DksA is a bacterial transcription factor that binds RNA polymerase. The site considered here lay toward its C-terminal end, where cysteine-rich loops bearing several acidic side chains meet a helix.

The target sequence: MSRASLSLLDLAGVKPYQMKKDEEYMNEEQILHFRKILNAWHEQIVEEASRTVAHMQDEVTNFPDPADRATQEEEFSLELRNRDRERKLMKKIEATLKKLDTDDFGYCDCCGEEIGIRRLEARPTADLCIDCKTLAEIREKQVAG

The starting design, a 73-residue minibinder with three helices: SEIEKLRKILERIAERMKERAEDNEGNPRRFRIYELKLAIVRIMLDILDNGDANGKILRRYMRIFFGLRRRAA

The two are predicted to dock like this:
């Protein structure tokens, strides 16, 4: 069966977490679950970053016709932006891994509300609950405009 | 509407700040932070009720709200 996309759960080799009745939020089992996800994700980004550097070195040594050079410069510029995004993501993952070593993982940095297991499975680096995230996005739109 | 959506978000946050302040009465620093955040949210709710022609006042209070960060003791 073809894969349209790979989820972080598939990458980590885990199934969606099954909540037990009256289970405490962010108990040891849940923390282990998210540690597996974040470690797998971190390893993937490190591996992708290593391939990006090797690829860029090969392209720099090749200067084809002038028309092809403009296309290569655009591709090189795109690769640098992608590398910057990967670096920023790696820093977020590392910060989130540190939270897993404390009692802070899974709670909103602003209001203390539970972020939620389903939201964290989709975006493990989330640090705001949906309400505070929405409010922050409204603030960012007003500043940007 | 966008204004009513924002009002409901702020009302939920106000209730959480009130609960967190009560839960942290034994921690003066955390108690003060949650009380300040609650006061700011109530001001933003008042601004929504009274109007803010260009959103400048609301934006200033949002900046203050996010600047009051919850910190480990």
């Amino acid at each position: 069966m073809s894969r349209a996309s790979l989820s972080l759960l598939d990458l980590a080799g885990v199934k969606p977490y099954q909540m037990k009745k009256d289970e405490e939020y962010m108990n040891e089992e849940q923390i282990l679950h998210f540690r597996k996800i974040l470690n797998a994700w971190h390893e993937q980004i490190v591996e992708e970053a290593s391939r990006t550097v090797a690829h860029m070195q090969d392209e720099v040594t090749n200067f084809p016709d002038p028309a092809d050079r403009a296309t290569q410069e655009e591709e090189f510029s795109l690769e640098l932006r992608n590398r910057d995004r990967e670096r920023k993501l790696m820093k977020k993952i590392e910060a989130t891994l540190k939270k897993l070593d404390t009692d802070d993982f899974g709670y909103c940095d602003c209001c203390g509300e539970e972020i939620g297991i389903r939201r964290l499975e989709a975006r493990p680096t989330a640090d705001l609950c949906i309400d505070c995230k929405t409010l922050a996005e409204i603030r960012e739109k007003q500043v940007a405009g | 509407s966008e204004i009513e959506k924002l009002r409901k978000i702020l009302e939920r946050i106000a209730e959480r700040m009130k609960e967190r302040a009560e839960d942290n009465e034994g921690n003066p620093r955390r108690f003060r932070i949650y009380e300040l955040k609650l006061a700011i949210v109530r001001i933003m709710l008042d601004i929504l009720d009274n109007g803010d022609a260009n959103g400048k006042i609301l934006r200033r209070y949002m900046r203050i709200f996010f600047g009051l960060r919850r910190r480990a003791a």

Nothing was tested at the bench, and every structure and effect on binding described here was computed.

At the outset, the binder's first helix laid Ile9, Leu10 and Ile13 against a target surface formed by Asp131, Cys132, Thr134 and Leu135, while Arg12 paired with the target's Asp131. From the third helix, Met62, Phe65 and Phe66 gathered around the target's Leu135. Each mutant was made from the best design so far and compared with it.

For Arg63Asn, in the third helix, predicted binding was higher. The arginine had stood close to the target's Arg139, positive charge against positive charge, whereas the neutral asparagine only grazed it. Relief of that repulsion probably explained the gain, and the substitution was kept.

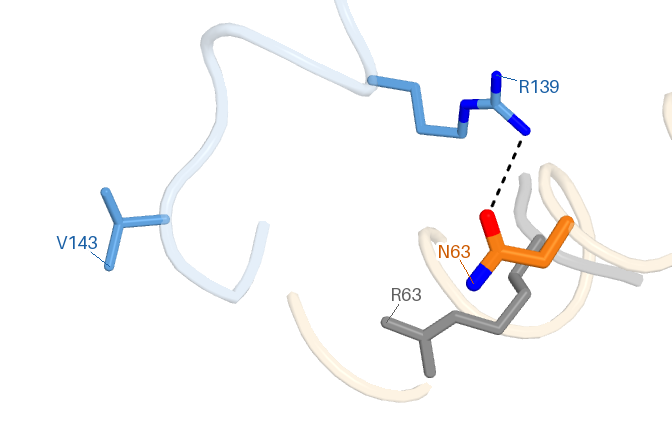
Arg63Asn beside the target's Arg139 and Val143, with the old side chain gray, the new one orange and target residues blue. Throughout, dashed lines are the polar contacts of just the one model drawn; the text follows the consensus of the predictions, so the two can differ.

The next mutant combined Arg16Thr and Met17Leu in the first helix with Arg70Ala in the C-terminal tail, and the predicted call was enhanced binding. Thr16 gave up the arginine's salt bridges to the target's Glu113 and Asp131 but hydrogen-bonded to Glu113, and Leu17 rested on the target's Cys111 as methionine had. Ala70 lost backbone hydrogen bonds to the target's Cys108 and Asp109. Elsewhere, the binder's Arg30 gained salt bridges to the target's Asp103 and Asp104, and its Arg71 no longer crowded the target's like-charged Lys99. Better charge matching may have outweighed the losses, though no substitution could be credited alone. All three were carried forward.

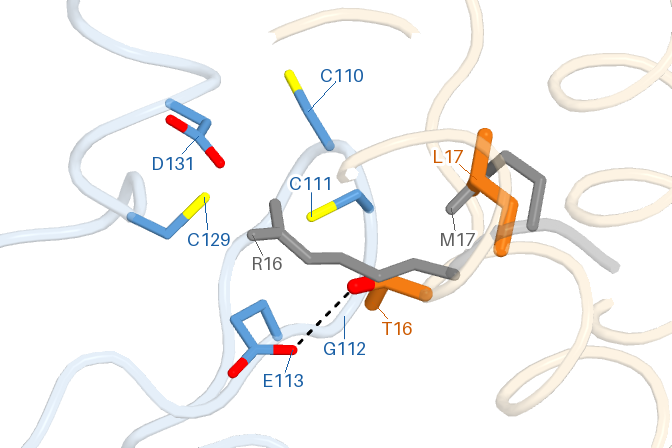
Arg16Thr and Met17Leu with the target's Cys110 to Glu113, Cys129 and Asp131.

Between the best design so far and Lys37Phe, in the second helix, the better predicted binder was the former, by a wide margin. Lys37 had lain against the target's Cys110, but the mutant could not be placed reliably on the target. A rigid ring may have been too bulky where a flexible chain had fitted.

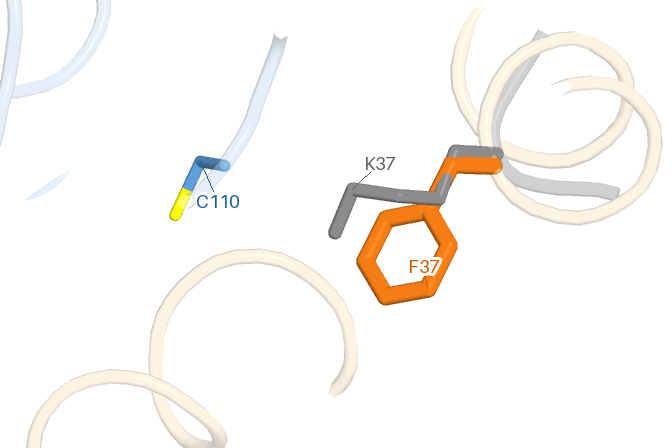
Lys37Phe near the target's Cys110, with the mutant laid onto the earlier pose.

Swapping in Glu2Arg, near the start of the first helix, and Lys37Ser gave a stronger predicted binder. Residue 2 made no lasting contact in either form, and Ser37 merely brushed the target's Cys110. New contacts arose elsewhere: the binder's Tyr34 met the target's Cys111, Arg71 met its Cys108, and Ala70 formed a backbone hydrogen bond with its Asp109. The smaller serine perhaps let the loop settle closer, although the charge reversal at position 2 could also have contributed. Both were retained.

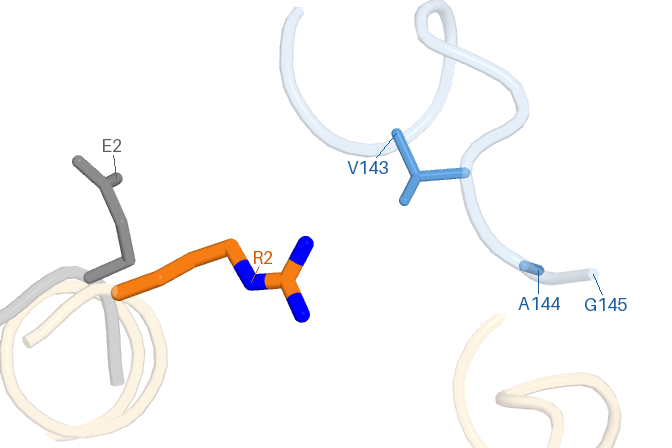
Glu2Arg with the target's Val143, Ala144 and Gly145.

For Asn54Glu, in the loop preceding the third helix, predicted binding held about steady. Neither side chain kept in touch with the target, so the added charge apparently had nothing to act on. Asn54 stayed.

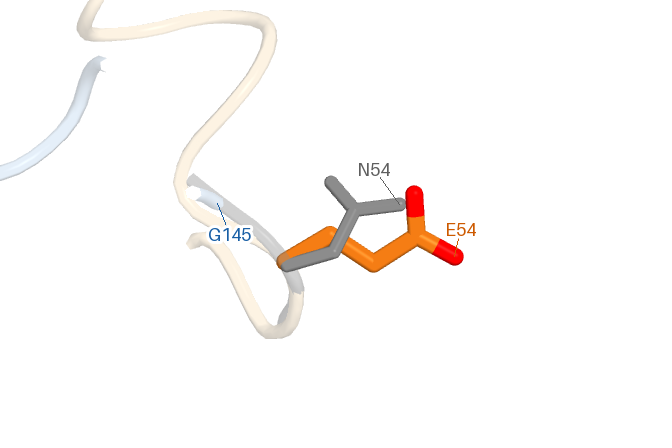
Asn54Glu with the target's Gly145.

With Arg20Leu, in the first helix, the prediction was sharply reduced binding. Arg20 had leaned on the target's Gly112 and hydrogen-bonded to its backbone, and without it no dependable binding arrangement emerged. A leucine side chain is shorter and cannot donate a hydrogen bond, which suggested that the arginine anchored this edge of the interface.

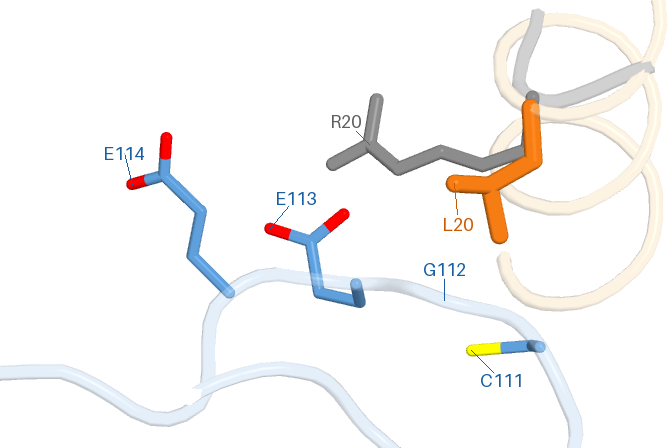
Arg20Leu near the target's Cys111 to Glu114, with the mutant laid onto the earlier pose.

Of the best design so far and Gly55Pro, also in the loop before the third helix, neither was clearly the better predicted binder. Glycine had no persistent target contact, and proline just skimmed the target's Gln142. The loop seemed to tolerate stiffening without profiting from it, and Gly55 remained.

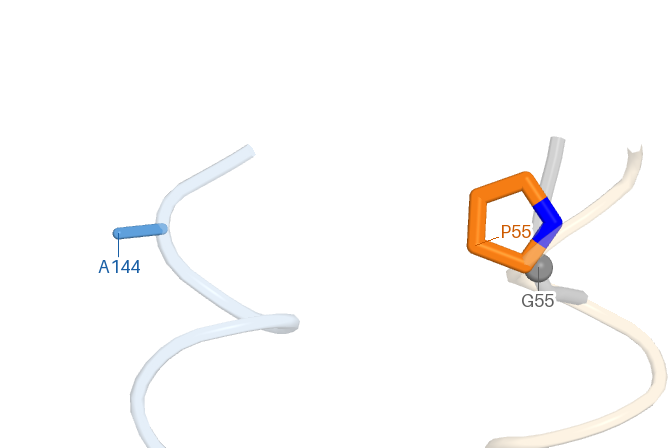
Gly55Pro with the target's Ala144.

Introducing Arg12Lys in the first helix and Arg71Lys in the tail left a much weaker predicted binder. Lys12 still touched the target's Asp131 but lost the salt bridge. Arg71 had stretched along the target's Tyr107, Cys108 and Asp109, pairing with Asp104 and hydrogen-bonding to the backbones of Asp103 and Asp109; Lys71 held none of this. The binder's Thr16 also lost its bond to the target's Glu113, and Arg30 its bridge to Asp103. Charge alone seemed insufficient at one or both positions, perhaps because lysine lacks arginine's broad, flat array of hydrogen-bond donors.

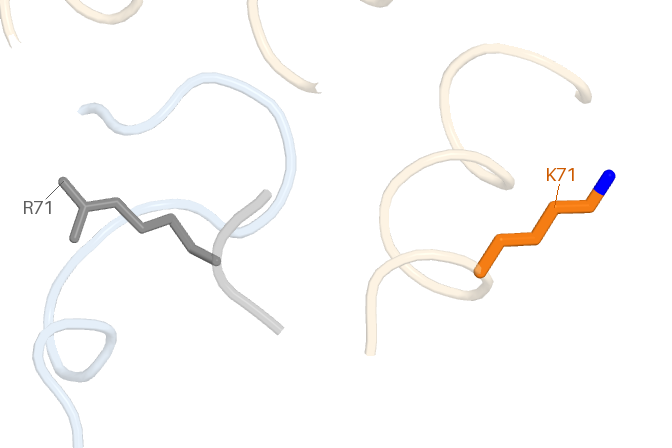
Arg71Lys, with the old binder laid onto the new pose and no target residue close enough to draw.

For Ser37Leu in the second helix with Asn54Trp in the loop, predicted binding was far lower. The binder adopted a different position, with Leu37 against the target's Met56 and Phe76, away from Cys110, while Trp54 found no stable partner. As with phenylalanine, a bulky hydrophobic residue at 37 may have fitted the original site poorly, but the tryptophan's share was unresolved.

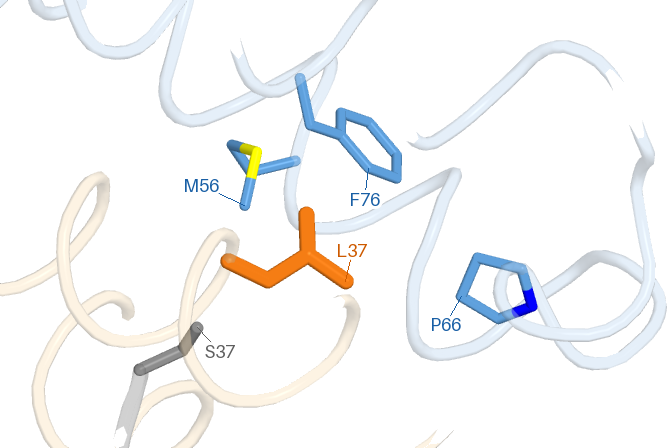
Ser37Leu with the target's Met56, Pro66 and Phe76, the old binder laid onto the new pose.

Ile13Val and Leu17Ile in the first helix, together with Asn54Leu in the loop, drew a prediction of reduced binding. Residues 13 and 17 left the target's Asp131, Cys132 and Cys111 for the area around its Val60, and the previously idle position 54 lodged among target residues including Met90, Ile93 and Leu97. Reshaping two packing side chains while exposing a new greasy one may have favored this different placement.

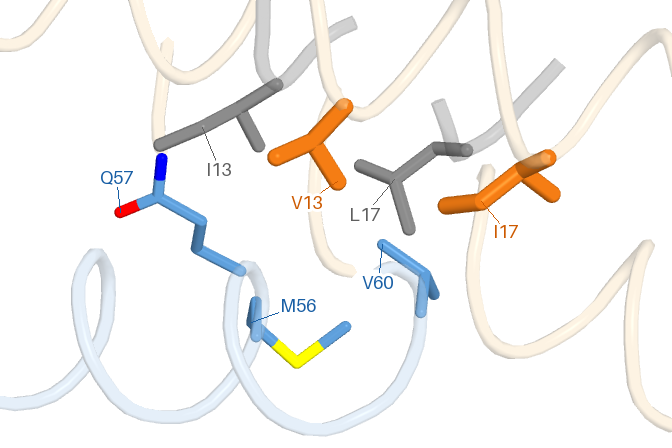
Ile13Val and Leu17Ile with the target's Met56, Gln57 and Val60, the old binder laid onto the new pose.

Set against a mutant carrying Asn63Ile and Phe65Ile in the third helix and Arg69Lys in the tail, the best design so far was much the better predicted binder. In that design Asn63 hydrogen-bonded to the target's Arg139, Phe65 covered its Cys110, Cys132 and Leu135, and Arg69 paired with its Asp109. The mutant had no trustworthy placement. The loss of the amide, the aromatic ring or the guanidinium could each have been responsible.

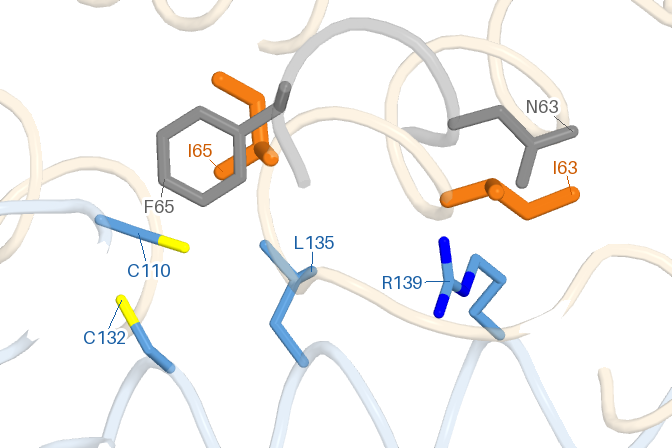
Phe65Ile and Asn63Ile near the target's Cys110, Cys132, Leu135 and Arg139, with the mutant laid onto the earlier pose.

With Arg20Lys, Asn63Trp and the tail substitution Ala72Lys swapped in, the binder was predicted to be far weaker. Again no convincing complex was found. Lysine may have been a poor stand-in for Arg20 at the target's Gly112, and tryptophan put a large ring where a small amide had met the target's Arg139. Ala72 had lightly touched the target's Lys99, Asp104 and Asp109, a mixed setting for a new charge. These effects could not be separated.

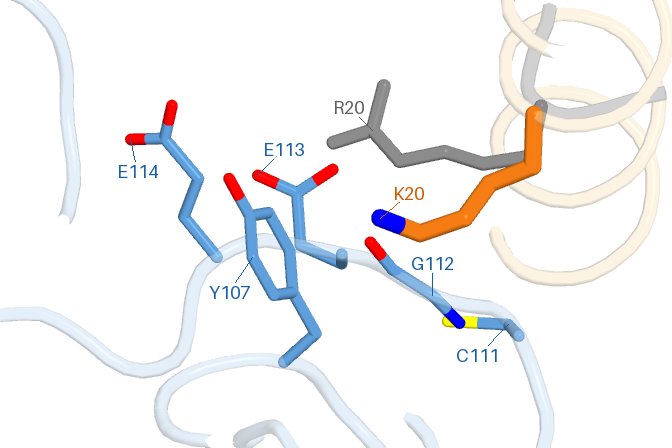
Arg20Lys near the target's Tyr107 and Cys111 to Glu114, with the mutant laid onto the earlier pose.

For Arg71Tyr, in the tail, predicted binding was lower. Tyrosine kept none of the arginine's contacts along the target's acidic loop. The binder's Arg30 also lost its bridge to the target's Asp103, and Ala70 its backbone bond to Asp109. This lone substitution implied that Arg71 helped hold other contacts in place besides making its own.

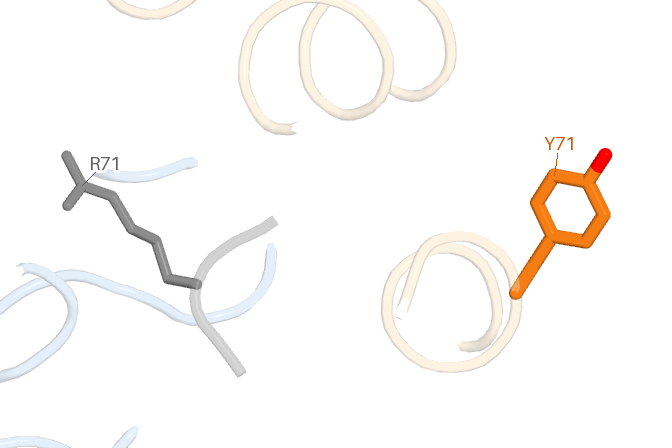
Arg71Tyr, with the old binder laid onto the new pose and no target residue close enough to draw.

Arg30His in the second helix, paired with Asn63Glu in the third, was predicted to reduce binding greatly. Histidine, shorter and mostly uncharged, lost the salt bridges to the target's Asp103 and Asp104, and the binder's Arg71 slipped off the target's Asp104 and Cys108. Glu63 might have been expected to pair with the target's Arg139, yet it scarcely reached it. Opposite charges evidently did not guarantee a salt bridge.

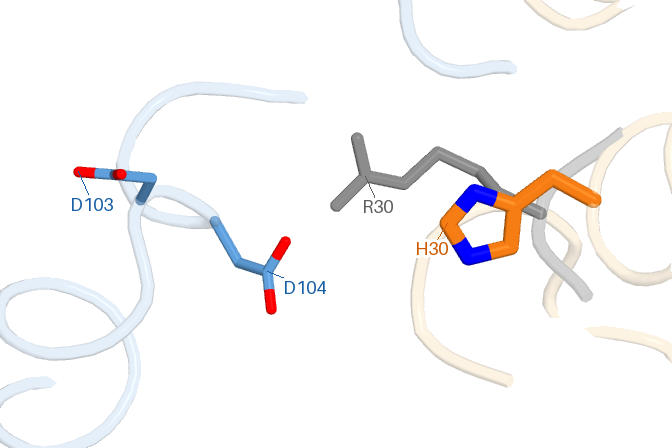
Arg30His with the target's Asp103 and Asp104.

Of the best design so far and a mutant combining Thr16Met, Arg30Lys and Arg71Tyr, the better predicted binder was the existing design. Met16 still lay on the target's Cys111 and Glu113 but lacked threonine's hydrogen bond, and Lys30 bridged only to its Asp104. Tyr71 again came away from the target, and the Ala70 backbone bond went too. Since Arg71Tyr had been unfavorable alone, the other two substitutions could not be judged separately.

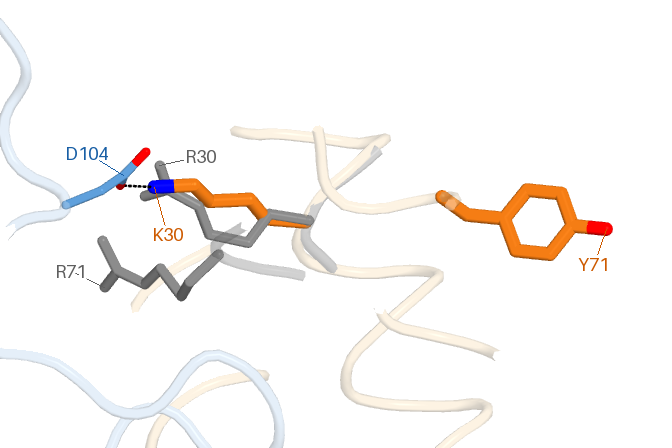
Arg71Tyr and Arg30Lys with the target's Asp104, the old binder laid onto the new pose.

Putting Arg59Thr in the third helix and Arg69Pro and Arg71Lys in the tail made a much weaker predicted binder. The binder shifted, and residue 59 traded contact with the target's Gln142 for a hydrogen bond to its Thr52. Pro69 and Lys71 both lost hold of the acidic loop, while the binder's Tyr34 left the target's Cys111 and Gly112 and Arg30 lost its bridge to Asp103. Removing both tail arginines plausibly unfastened this side of the interface.

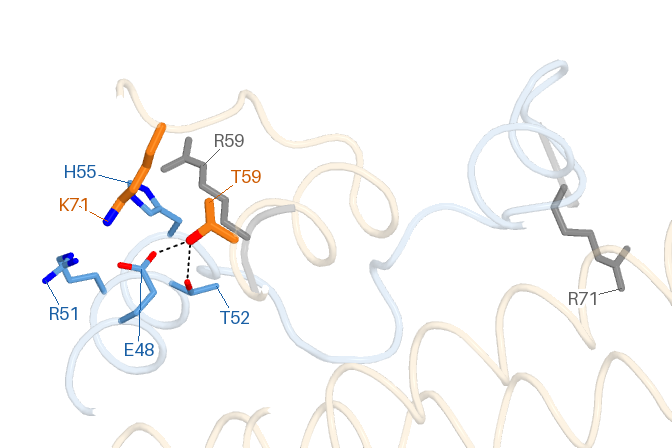
Arg71Lys and Arg59Thr with the target's Glu48, Arg51, Thr52 and His55, the old binder laid onto the new pose.

The best design overall carried Glu2Arg, Arg16Thr, Met17Leu, Lys37Ser, Arg63Asn and Arg70Ala. It was predicted to bind far better than the starting design, through a confidently modelled interface.

Its sequence: SRIEKLRKILERIAETLKERAEDNEGNPRRFRIYELSLAIVRIMLDILDNGDANGKILRRYMNIFFGLRARAA

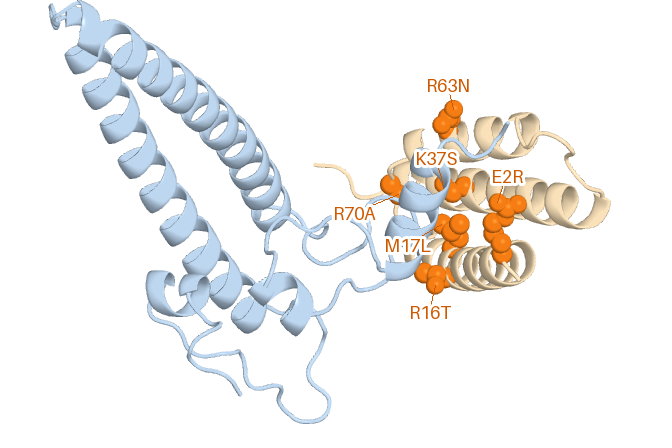
The whole final complex, with the target pale blue, the binder pale orange and side chains that differ from the start as orange spheres.

The predictions favored a hydrophobic center bordered by well-matched polar groups. Binder residues Ile9, Leu10, Ile13, Leu17, Tyr34, Met62, Phe65 and Phe66 supplied the packing around the target's Cys110, Cys111, Cys132 and Leu135, although none was varied alone. Arginine was preferred at binder position 20, for the target's Gly112 backbone, and at 71, for the loop from Asp103 to Asp109. With less direct evidence, it was also favored at 12, 30 and 69, opposite the target's aspartates. Small polar residues suited position 16 beside the target's Glu113, position 37 beside Cys110 and position 63 beside Arg139, while the lone changes at 54 and 55 made little difference. The predictions counseled against a positive charge facing Arg139, hydrophobic bulk at 37, and treating lysine as interchangeable with arginine.